Designing a minibinder for a Chitinophaga HPt domain-containing protein

The target is an HPt domain-containing protein from Chitinophaga.

Target sequence: MNHEPVFEFSEHFDGEFLRQLFDGNLEHVIALFEDLYQTIPELLRAIRDDMASADWINAATKVHQLKSTVKFILKSNHPEELRRMEHQLYHIIQPLPLSDTPTISREASNIIADFHRIHLEILAARQFVLAEINRMRIYLSHPQRRH

Starting binder sequence: EIEEFDIELGFDKDFFERIKKSADNDESEFKVTLSDDGNTFTVYIKAKNNTLTLESENGDTIPLLLPFLIDDDDDDFIYFLHFLLNIFFRRSRR

Structure prediction before any mutation:
């Protein structure tokens, strides 16, 4: 039996979950990470565009998608922030009966500003995904380490 | 028994709720034809023993282990599965 170490995910990722999710198959994790790396900017742009056109319902749906994607992949506080943002979006969609237009406009402006910050932070975290792909590929390039 | 679905690539909450329910207690198989603007892609989804297996018509297979994901009150697993199906569709077009 080989005593070489198994691949260990960096602190940016929930490595125990990722190993369980794909039954330890790193090639499947690499494929997921490659698609995550390519699709996250598209989802972020789609949310921004929905908010710019005041399509709060579609924005909320995509914010939930982004939350769920980040939750299962990255260790960060973004899932909680996105959960709160989704609830704020639903408040704009169905405001309380006493809400006035300036209050709703301010809430929308605050959500857009918060999303802009989260957008940039997630794009920055996206580089950890690329780095992890490279780490996994390097690990897999030496099958002899599993003798 | 295979349940068949034709889904436009957008979110279909009722379909994903049925997958979640089936994966909990029963063996189920779904034939899902994903479509976007006239382009189609077929994915078979088998739910058995807390495992969800996705197999594309091209033979790619991803087994998923479900027991901790199904208890998610925010439907995060359903949205993650939708993301995975979008990935398969996008791969089929590359």
């Amino acid at each position: 039996m080989n005593h070489e170490p198994v691949f260990e995910f960096s602190e940016h990722f929930d490595g125990e979950f990722l190993r369980q999710l794909f039954d330890g198959n790193l090639e499947h994790v690499i494929a997921l990470f490659e698609d995550l790396y390519q699709t996250i900017p598209e989802l972020l742009r789609a949310i921004r565009d929905d908010m710019a056109s005041a399509d709060w319902i579609n924005a909320a749906t995509k914010v939930h998608q982004l939350k769920s994607t980040v939750k299962f992949i990255l260790k960060s506080n973004h899932p909680e922030e996105l959960r709160r943002m989704e609830h704020q979006l639903y408040h704009i969609i169905q405001p309380l009966p006493l809400s006035d237009t300036p209050t709703i406009s301010r809430e929308a402006s605050n959500i857009i500003a918060d999303f802009h910050r989260i957008h940039l932070e997630i794009l920055a975290a996206r580089q950890f995904v690329l780095a992890e792909i490279n780490r996994m590929r390097i690990y897999l390039s030496h099958p002899q380490r599993r003798h | 028994e295979i349940e068949e679905f034709d889904i436009e690539l957008g979110f279909d909450k009722d379909f994903f709720e049925r997958i979640k329910k089936s994966a909990d207690n029963d063996e189920s198989e779904f034939k899902v034809t994903l479509s976007d603007d006239g382009n189609t892609f077929t994915v078979y989804i088998k739910a058995k023993n807390n495992t969800l297996t996705l197999e594309s018509e091209n033979g790619d297979t991803i087994p998923l282990l479900l027991p901790f994901l199904i208890d998610d009150d925010d439907d995060d697993f359903i949205y993650f599965l939708h993301f995975l199906l979008n990935i398969f569709f996008r791969r089929s077009r590359r």

Every structure and outcome here is a computer prediction, with nothing measured in a laboratory.

In the starting binder, Asp74 contacts target His64, Lys67 and Arg83, Phe80 rests on target Leu21 and Phe72, Phe83 meets target Leu36 and Thr69, and Arg94 pairs with target Asp35. Is it true that D74I+F80L+F83V+R94E weakens binding?

Yes, predicted binding weakens, and the binder cannot be placed reliably. Removing salt bridges while shrinking two hydrophobic side chains may explain it. The starting design remains the current lead.

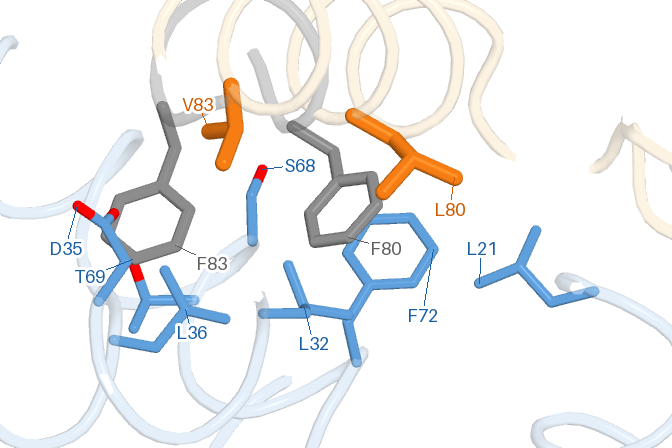
F80L+F83V near target Leu21, Leu36, Thr69 and Phe72, with old side chains gray, new ones orange and target residues blue. Throughout, dashed lines are the polar contacts of just the one model drawn; the discussion ignores those that don't recur across predictions.

On the binder's third helix, Asp76 hydrogen-bonds to target His64 and Ser68 and pairs with target Lys67 and Lys71, while Phe83 lies against target Leu36 and Thr69. How does D76Q+F83M affect binding?

Predicted binding is impaired. With no dependable model of the complex, the loss cannot be traced to either replacement.

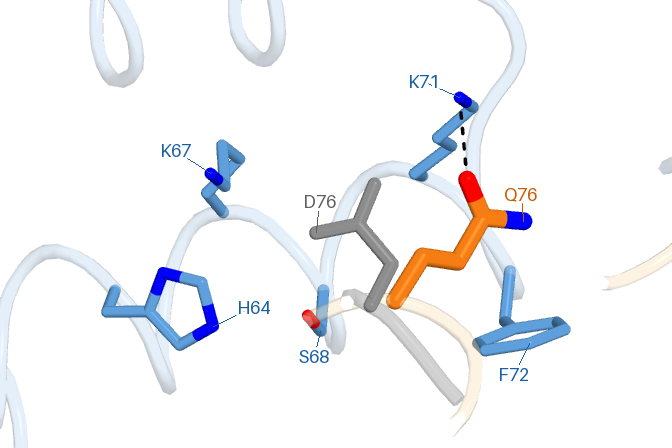
D76Q beside target His64, Lys67, Ser68 and Lys71.

Binder Pro63, in the fifth strand, grazes target Leu21, Phe22 and His28, and binder Asp74 forms salt bridges with target Lys67 and Arg83. Is binding preserved in P63M+D74S?

No, it is predicted to fall. The new contacts are uncertain, though serine's inability to keep those salt bridges may contribute.

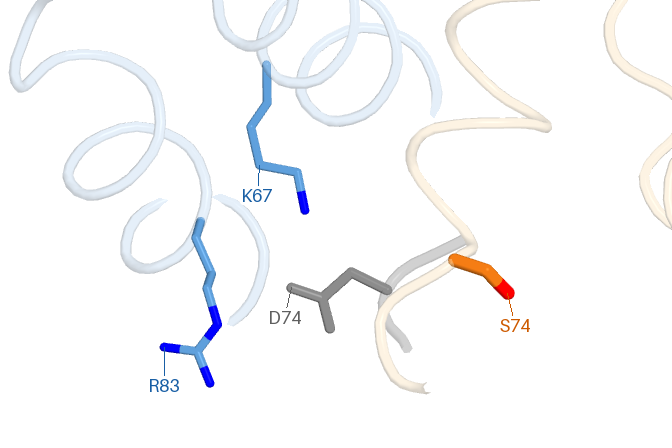
D74S overlaid on the starting pose, near target Lys67 and Arg83.

In the binder's second helix, Phe68 brushes target Gln20 and Leu69 leans on target Phe72. Binder Asp74 and Asp76 face the basic patch around target Lys67. Would F68M+L69F+D74E+D76T bind any differently from the current lead?

Yes, more weakly in the prediction. No clear binding arrangement emerges, so the contacts offer no explanation.

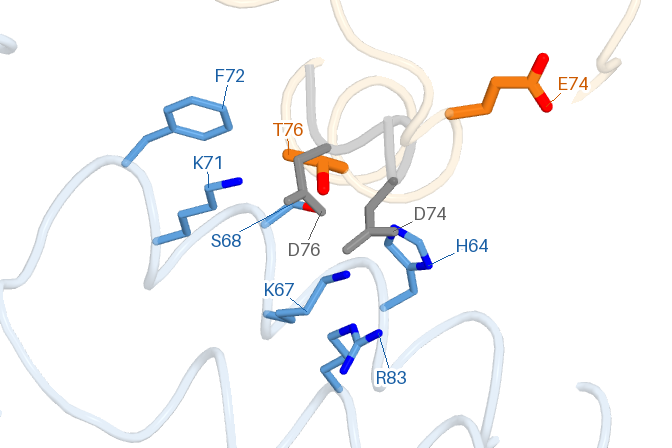
D74E+D76T overlaid on the starting pose, near target His64, Lys67, Lys71 and Arg83.

Binder Pro63 skims target Leu21, Phe22 and His28, while Asp72, in a binder loop, has no lasting partner. Is it true that P63Y+D72Y makes a weaker binder?

It is, according to the prediction. The docking is uncertain, but one or both bulky tyrosines may be hard to accommodate.

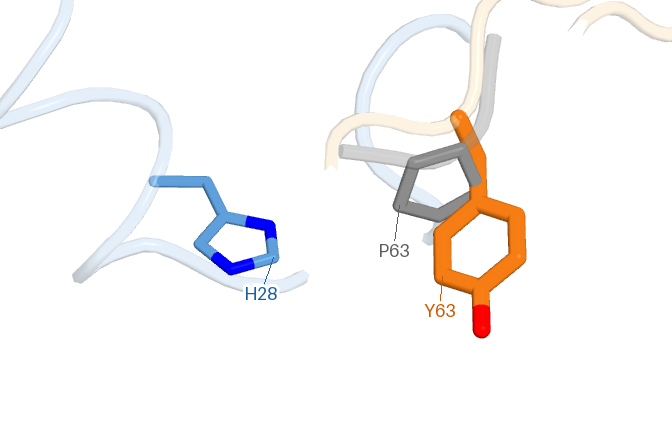
P63Y overlaid on the starting pose, beside target His28.

Binder Asp76 and Phe80 both press on target Phe72, which binder Phe77 only brushes, and binder Arg94 pairs with target Asp35. What happens to binding with D76E+F77Y+F80M+R94T?

Computed binding declines, and the binder's position is unresolved. Threonine cannot keep the salt bridge, but any of the other replacements could also be responsible.

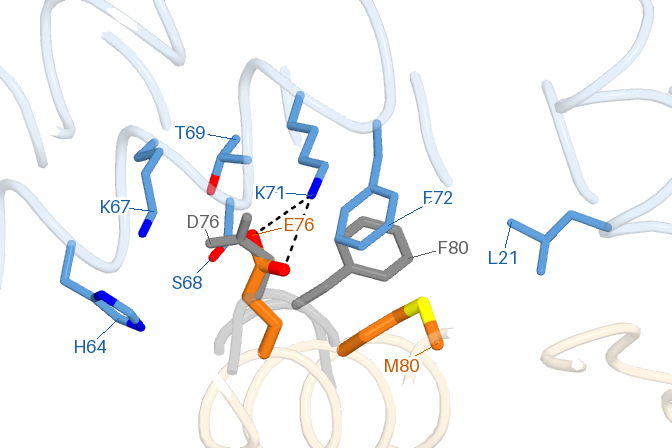
D76E+F80M near target Leu21, Lys67, Lys71 and Phe72.

Binder Leu69 and Phe80 sit against target Phe72, while binder Phe11 and Leu84 lightly touch target Thr61 and Leu32, respectively. Does binding hold up in F11M+L69D+F80I+L84A?

No, it is expected to weaken, so the starting design is still the current lead. There is no trustworthy structure, but putting a charge beside an aromatic ring while trimming hydrophobic side chains is a plausible cost.

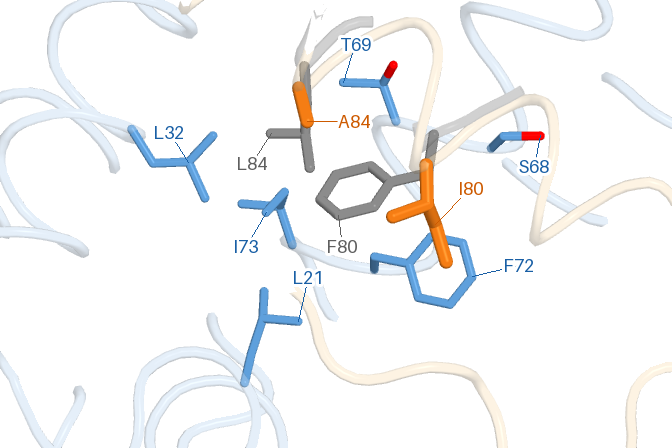
F80I+L84A overlaid on the starting pose, near target Leu21, Leu32 and Phe72.

Binder Phe80 contacts target Leu21 and Phe72, and binder Phe83, one helical turn along, contacts target Leu36 and Thr69. Would F80L+F83R bind any differently?

Yes, it is predicted to bind more strongly and becomes the current lead. Binder Leu80 keeps both partners and adds target Leu32, while binder Arg83 and Arg90 gain salt bridges to target Asp35. Binder Tyr79 and Leu84 also settle against target Ser68 and Phe22, respectively. Better hydrophobic fit and charge pairing may both help, though neither replacement is tested alone.

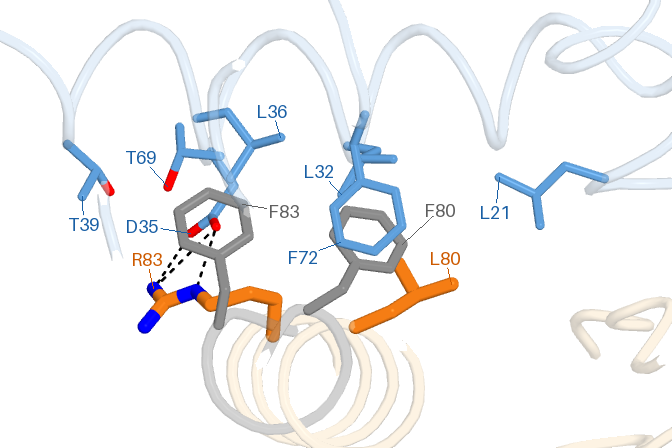
F80L+F83R among target Leu21, Leu32, Asp35 and Phe72.

Binder Leu65 now touches target Gln20 and shares a backbone hydrogen bond with target Leu21, and binder Phe68 covers target Phe17 and Gln20. Binder Asp72 and Ile78 have no regular partners. Is it true that L65N+F68A+D72L+I78V weakens binding?

No, predicted binding becomes far stronger, and all four replacements join the current lead. Binder Leu72 reaches target Phe17 and Phe72. Binder Asn65 keeps the backbone bond, and both it and Ala68 contact target Gln20 and Leu21. Binder Val78 stays out of contact, and Asp76 loses its salt bridge to target Lys67. Covering the aromatic patch with leucine is an appealing explanation, but the gain belongs to the whole set.

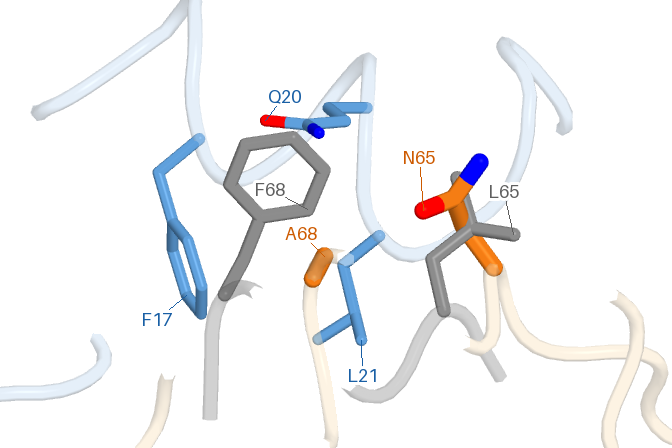
L65N+F68A beside target Phe17, Gln20 and Leu21.

Binder Leu80 nestles among target Leu21, Leu32 and Phe72, and binder Arg90 pairs with target Asp35. What is the effect of L80M+R90F?

Predicted binding is about unchanged, and the current lead stays. Binder Met80 keeps those neighbours and adds target Phe17, while Phe90 finds no stable partner. Either the salt bridge is dispensable or methionine's extra packing offsets its loss.

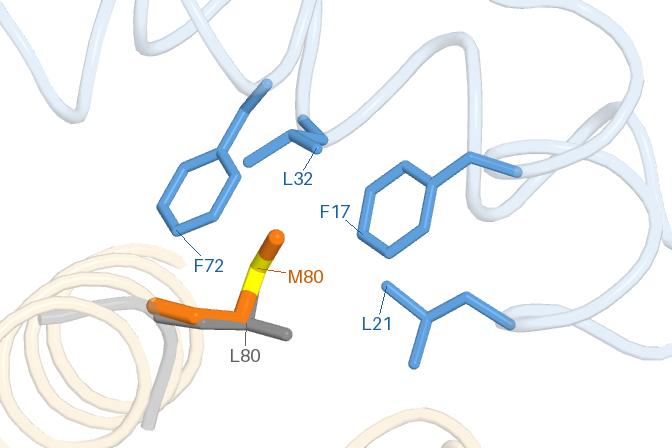
L80M among target Phe17, Leu21, Leu32 and Phe72.

Binder Leu64 lies on target Leu21 and Phe22, and Asp75 hydrogen-bonds to target His64. Binder Leu80 meets target Leu21, Leu32 and Phe72, and Ile87 meets target Ala31 and Asp35. Is binding preserved in L64M+D75A+L80V+I87N?

No, it drops sharply in the prediction. On the binder, Met64 keeps its partners and Asn87 hydrogen-bonds to the backbone of target Ala31, but Ala75 loses contact and Val80 reaches only target Phe72. An underfilled hydrophobic patch and the missing histidine bond are likely contributors.

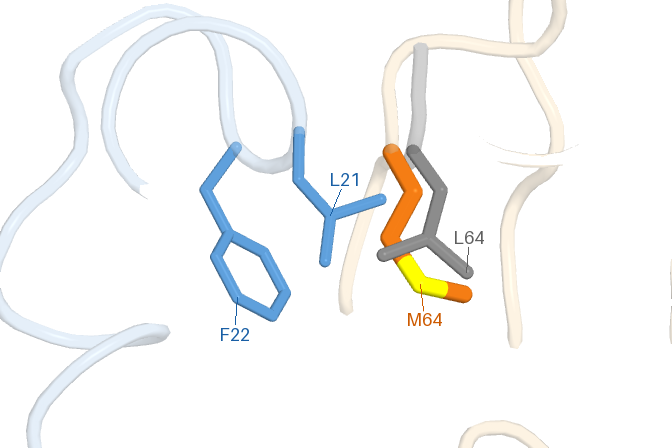
L64M beside target Leu21 and Phe22.

Binder Leu72 touches target Phe17 and Phe72, Asp76 bonds with target Ser68 and Lys71, and binder Arg83 and Arg90 share target Asp35. Would L72I+D76N+R83G+R90E change binding?

Yes, it is predicted to be far weaker, with no settled binding geometry. A likely cause is that target Asp35 loses both arginines and may be repelled by the new glutamate. Glycine could also loosen the binder's helix.

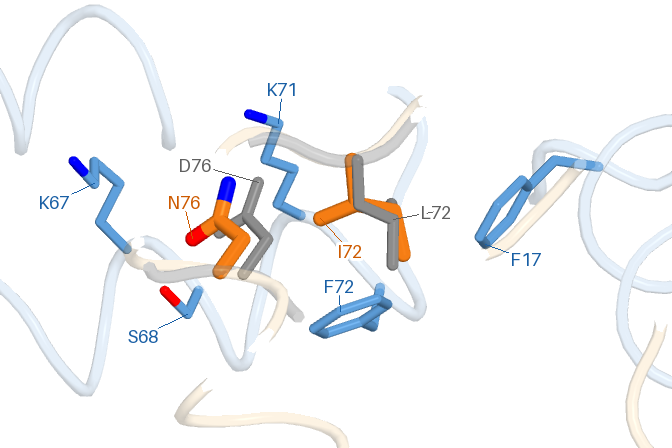
L72I+D76N overlaid on the current lead's pose, near target Phe17, Ser68, Lys71 and Phe72.

Binder Ala68 and Leu69 both contact target Leu21, Ile87 rests on target Ala31 and Asp35, and binder Arg90 pairs with that aspartate. Is it true that A68L+L69K+I87E+R90Q makes a weaker binder?

Yes, a much weaker one by prediction, and the complex cannot be modelled with confidence. Two hydrophobic contacts become charged, one of them an acid beside target Asp35, which probably suits this surface poorly.

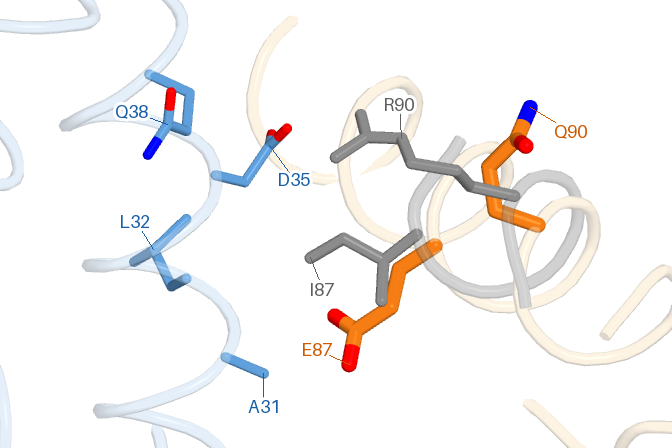
I87E+R90Q near target Ala31, Leu32, Asp35 and Gln38.

Binder Pro63 makes only glancing contact with target Leu21, Phe22 and His28, and Asp71, in the binder's second helix, has no consistent partner. How does P63T+D71K fare?

Computed binding stays about level, and the replacements are not kept. Binder Thr63 brushes the same residues and Lys71 remains unengaged, although Ile62 slips off target Phe22. Both replaced positions seem peripheral to the interface.

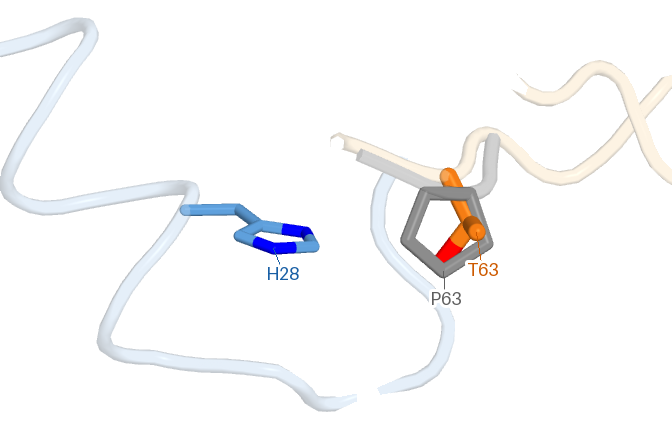
P63T beside target His28.

Binder Leu64, Asn65, Ala68 and Leu80 all gather around target Leu21, with Leu64 also touching target Phe22. Is binding maintained in L64E+N65H+A68T+L80F?

No, predicted binding is greatly reduced, and the new contacts cannot be assigned. Burying glutamate against hydrophobic residues would be costly, and the other, larger side chains may crowd the site.

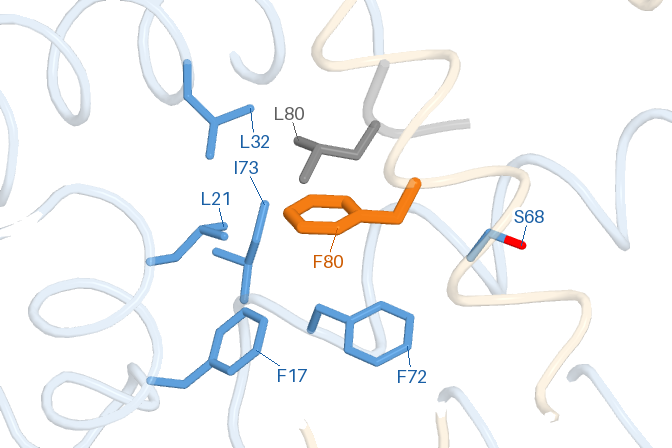
L80F among target Phe17, Leu21, Leu32 and Phe72.

Binder Asp76 hydrogen-bonds to target Ser68 and pairs with target Lys71. Binder Tyr79 lies across target Ser68, Thr69 and Phe72, hydrogen-bonding to the threonine. Would D76V+Y79M bind any differently?

Essentially no differently in the prediction, so the current lead stands. Binder Val76 and Met79 give up those polar bonds but cover the same surface. Binder Asp75 gains a hydrogen bond to target Ser68, while binder Leu72 and Leu80 lose target Phe72 and Leu21, respectively. In this setting, packing appears able to stand in for the polar bonds.

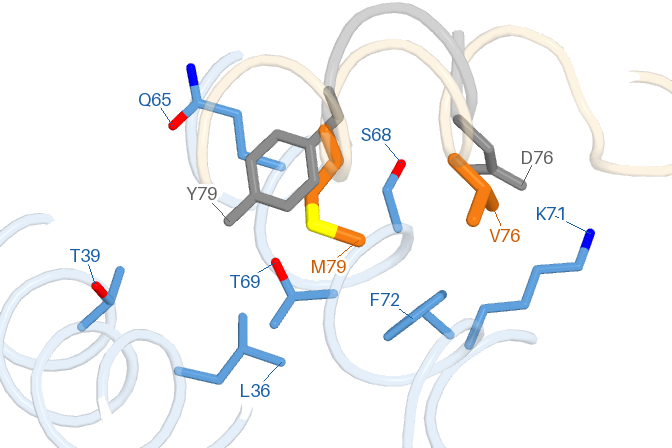
D76V+Y79M near target Ser68, Thr69, Lys71 and Phe72.

Binder Leu72 covers target Phe17 and Phe72, and binder Tyr79 covers target Ser68, Thr69 and Phe72. What does L72E+Y79E do to binding?

Predicted binding is severely impaired. Binder Glu72 pairs with target Lys71, Glu79 hydrogen-bonds to target Gln65, and binder Asp76 regains target Lys67. Yet neither glutamate covers the target's aromatic rings, suggesting that the new polar bonds cannot repay the lost hydrophobic packing.

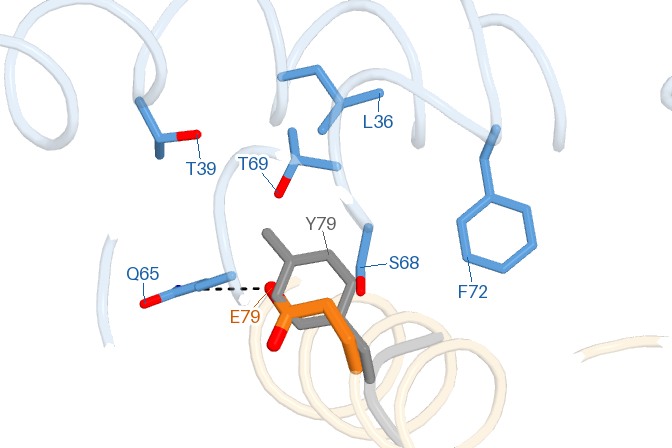
Y79E near target Gln65, Ser68, Thr69 and Phe72.

Which design comes out best overall? It is the starting binder with L65N+F68A+D72L+I78V+F80L+F83R, which is predicted to bind far more strongly than the original.

Final binder sequence: EIEEFDIELGFDKDFFERIKKSADNDESEFKVTLSDDGNTFTVYIKAKNNTLTLESENGDTIPLNLPALIDLDDDDFVYLLHRLLNIFFRRSRR

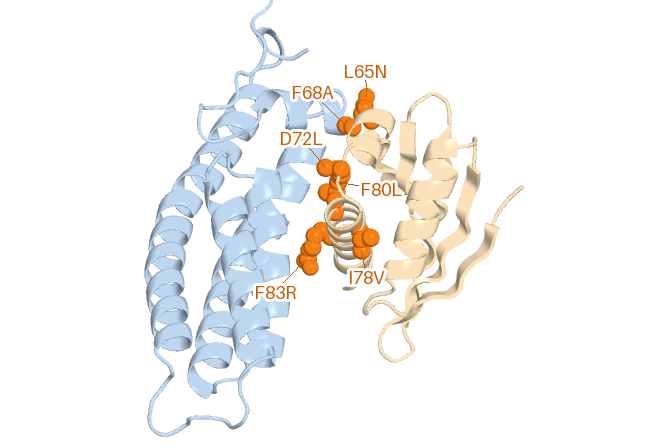
The final complex, with the target pale blue, the binder pale orange and the side chains that differ from the start as orange spheres.

What does this target want from a binder? The predictions favor hydrophobic cover over target Phe17, Leu21, Phe22, Leu32 and Phe72, supplied by binder Ile62, Leu64, Leu69, Leu72, Tyr79 and Leu80. Methionine appears acceptable at binder position 79 or 80. Nearby, a small Ala68 and the backbone hydrogen bond from Asn65 fit against target Leu21.

They also favor positive charge facing target Asp35, from binder Arg83 and the seemingly more replaceable Arg90, with hydrophobic Ile87 between them. Binder Asp73, Asp75 and Asp76 serve the edge around target His64 and Lys71, although valine at 76 is tolerated alongside Met79.

Because the replacements come in groups, the warnings are inferences. The predictions favor keeping charge out of binder positions 64, 69, 72, 79 and 87, avoiding both short valine and bulky phenylalanine at 80, and not leaving target Asp35 facing an acid with no arginine partner.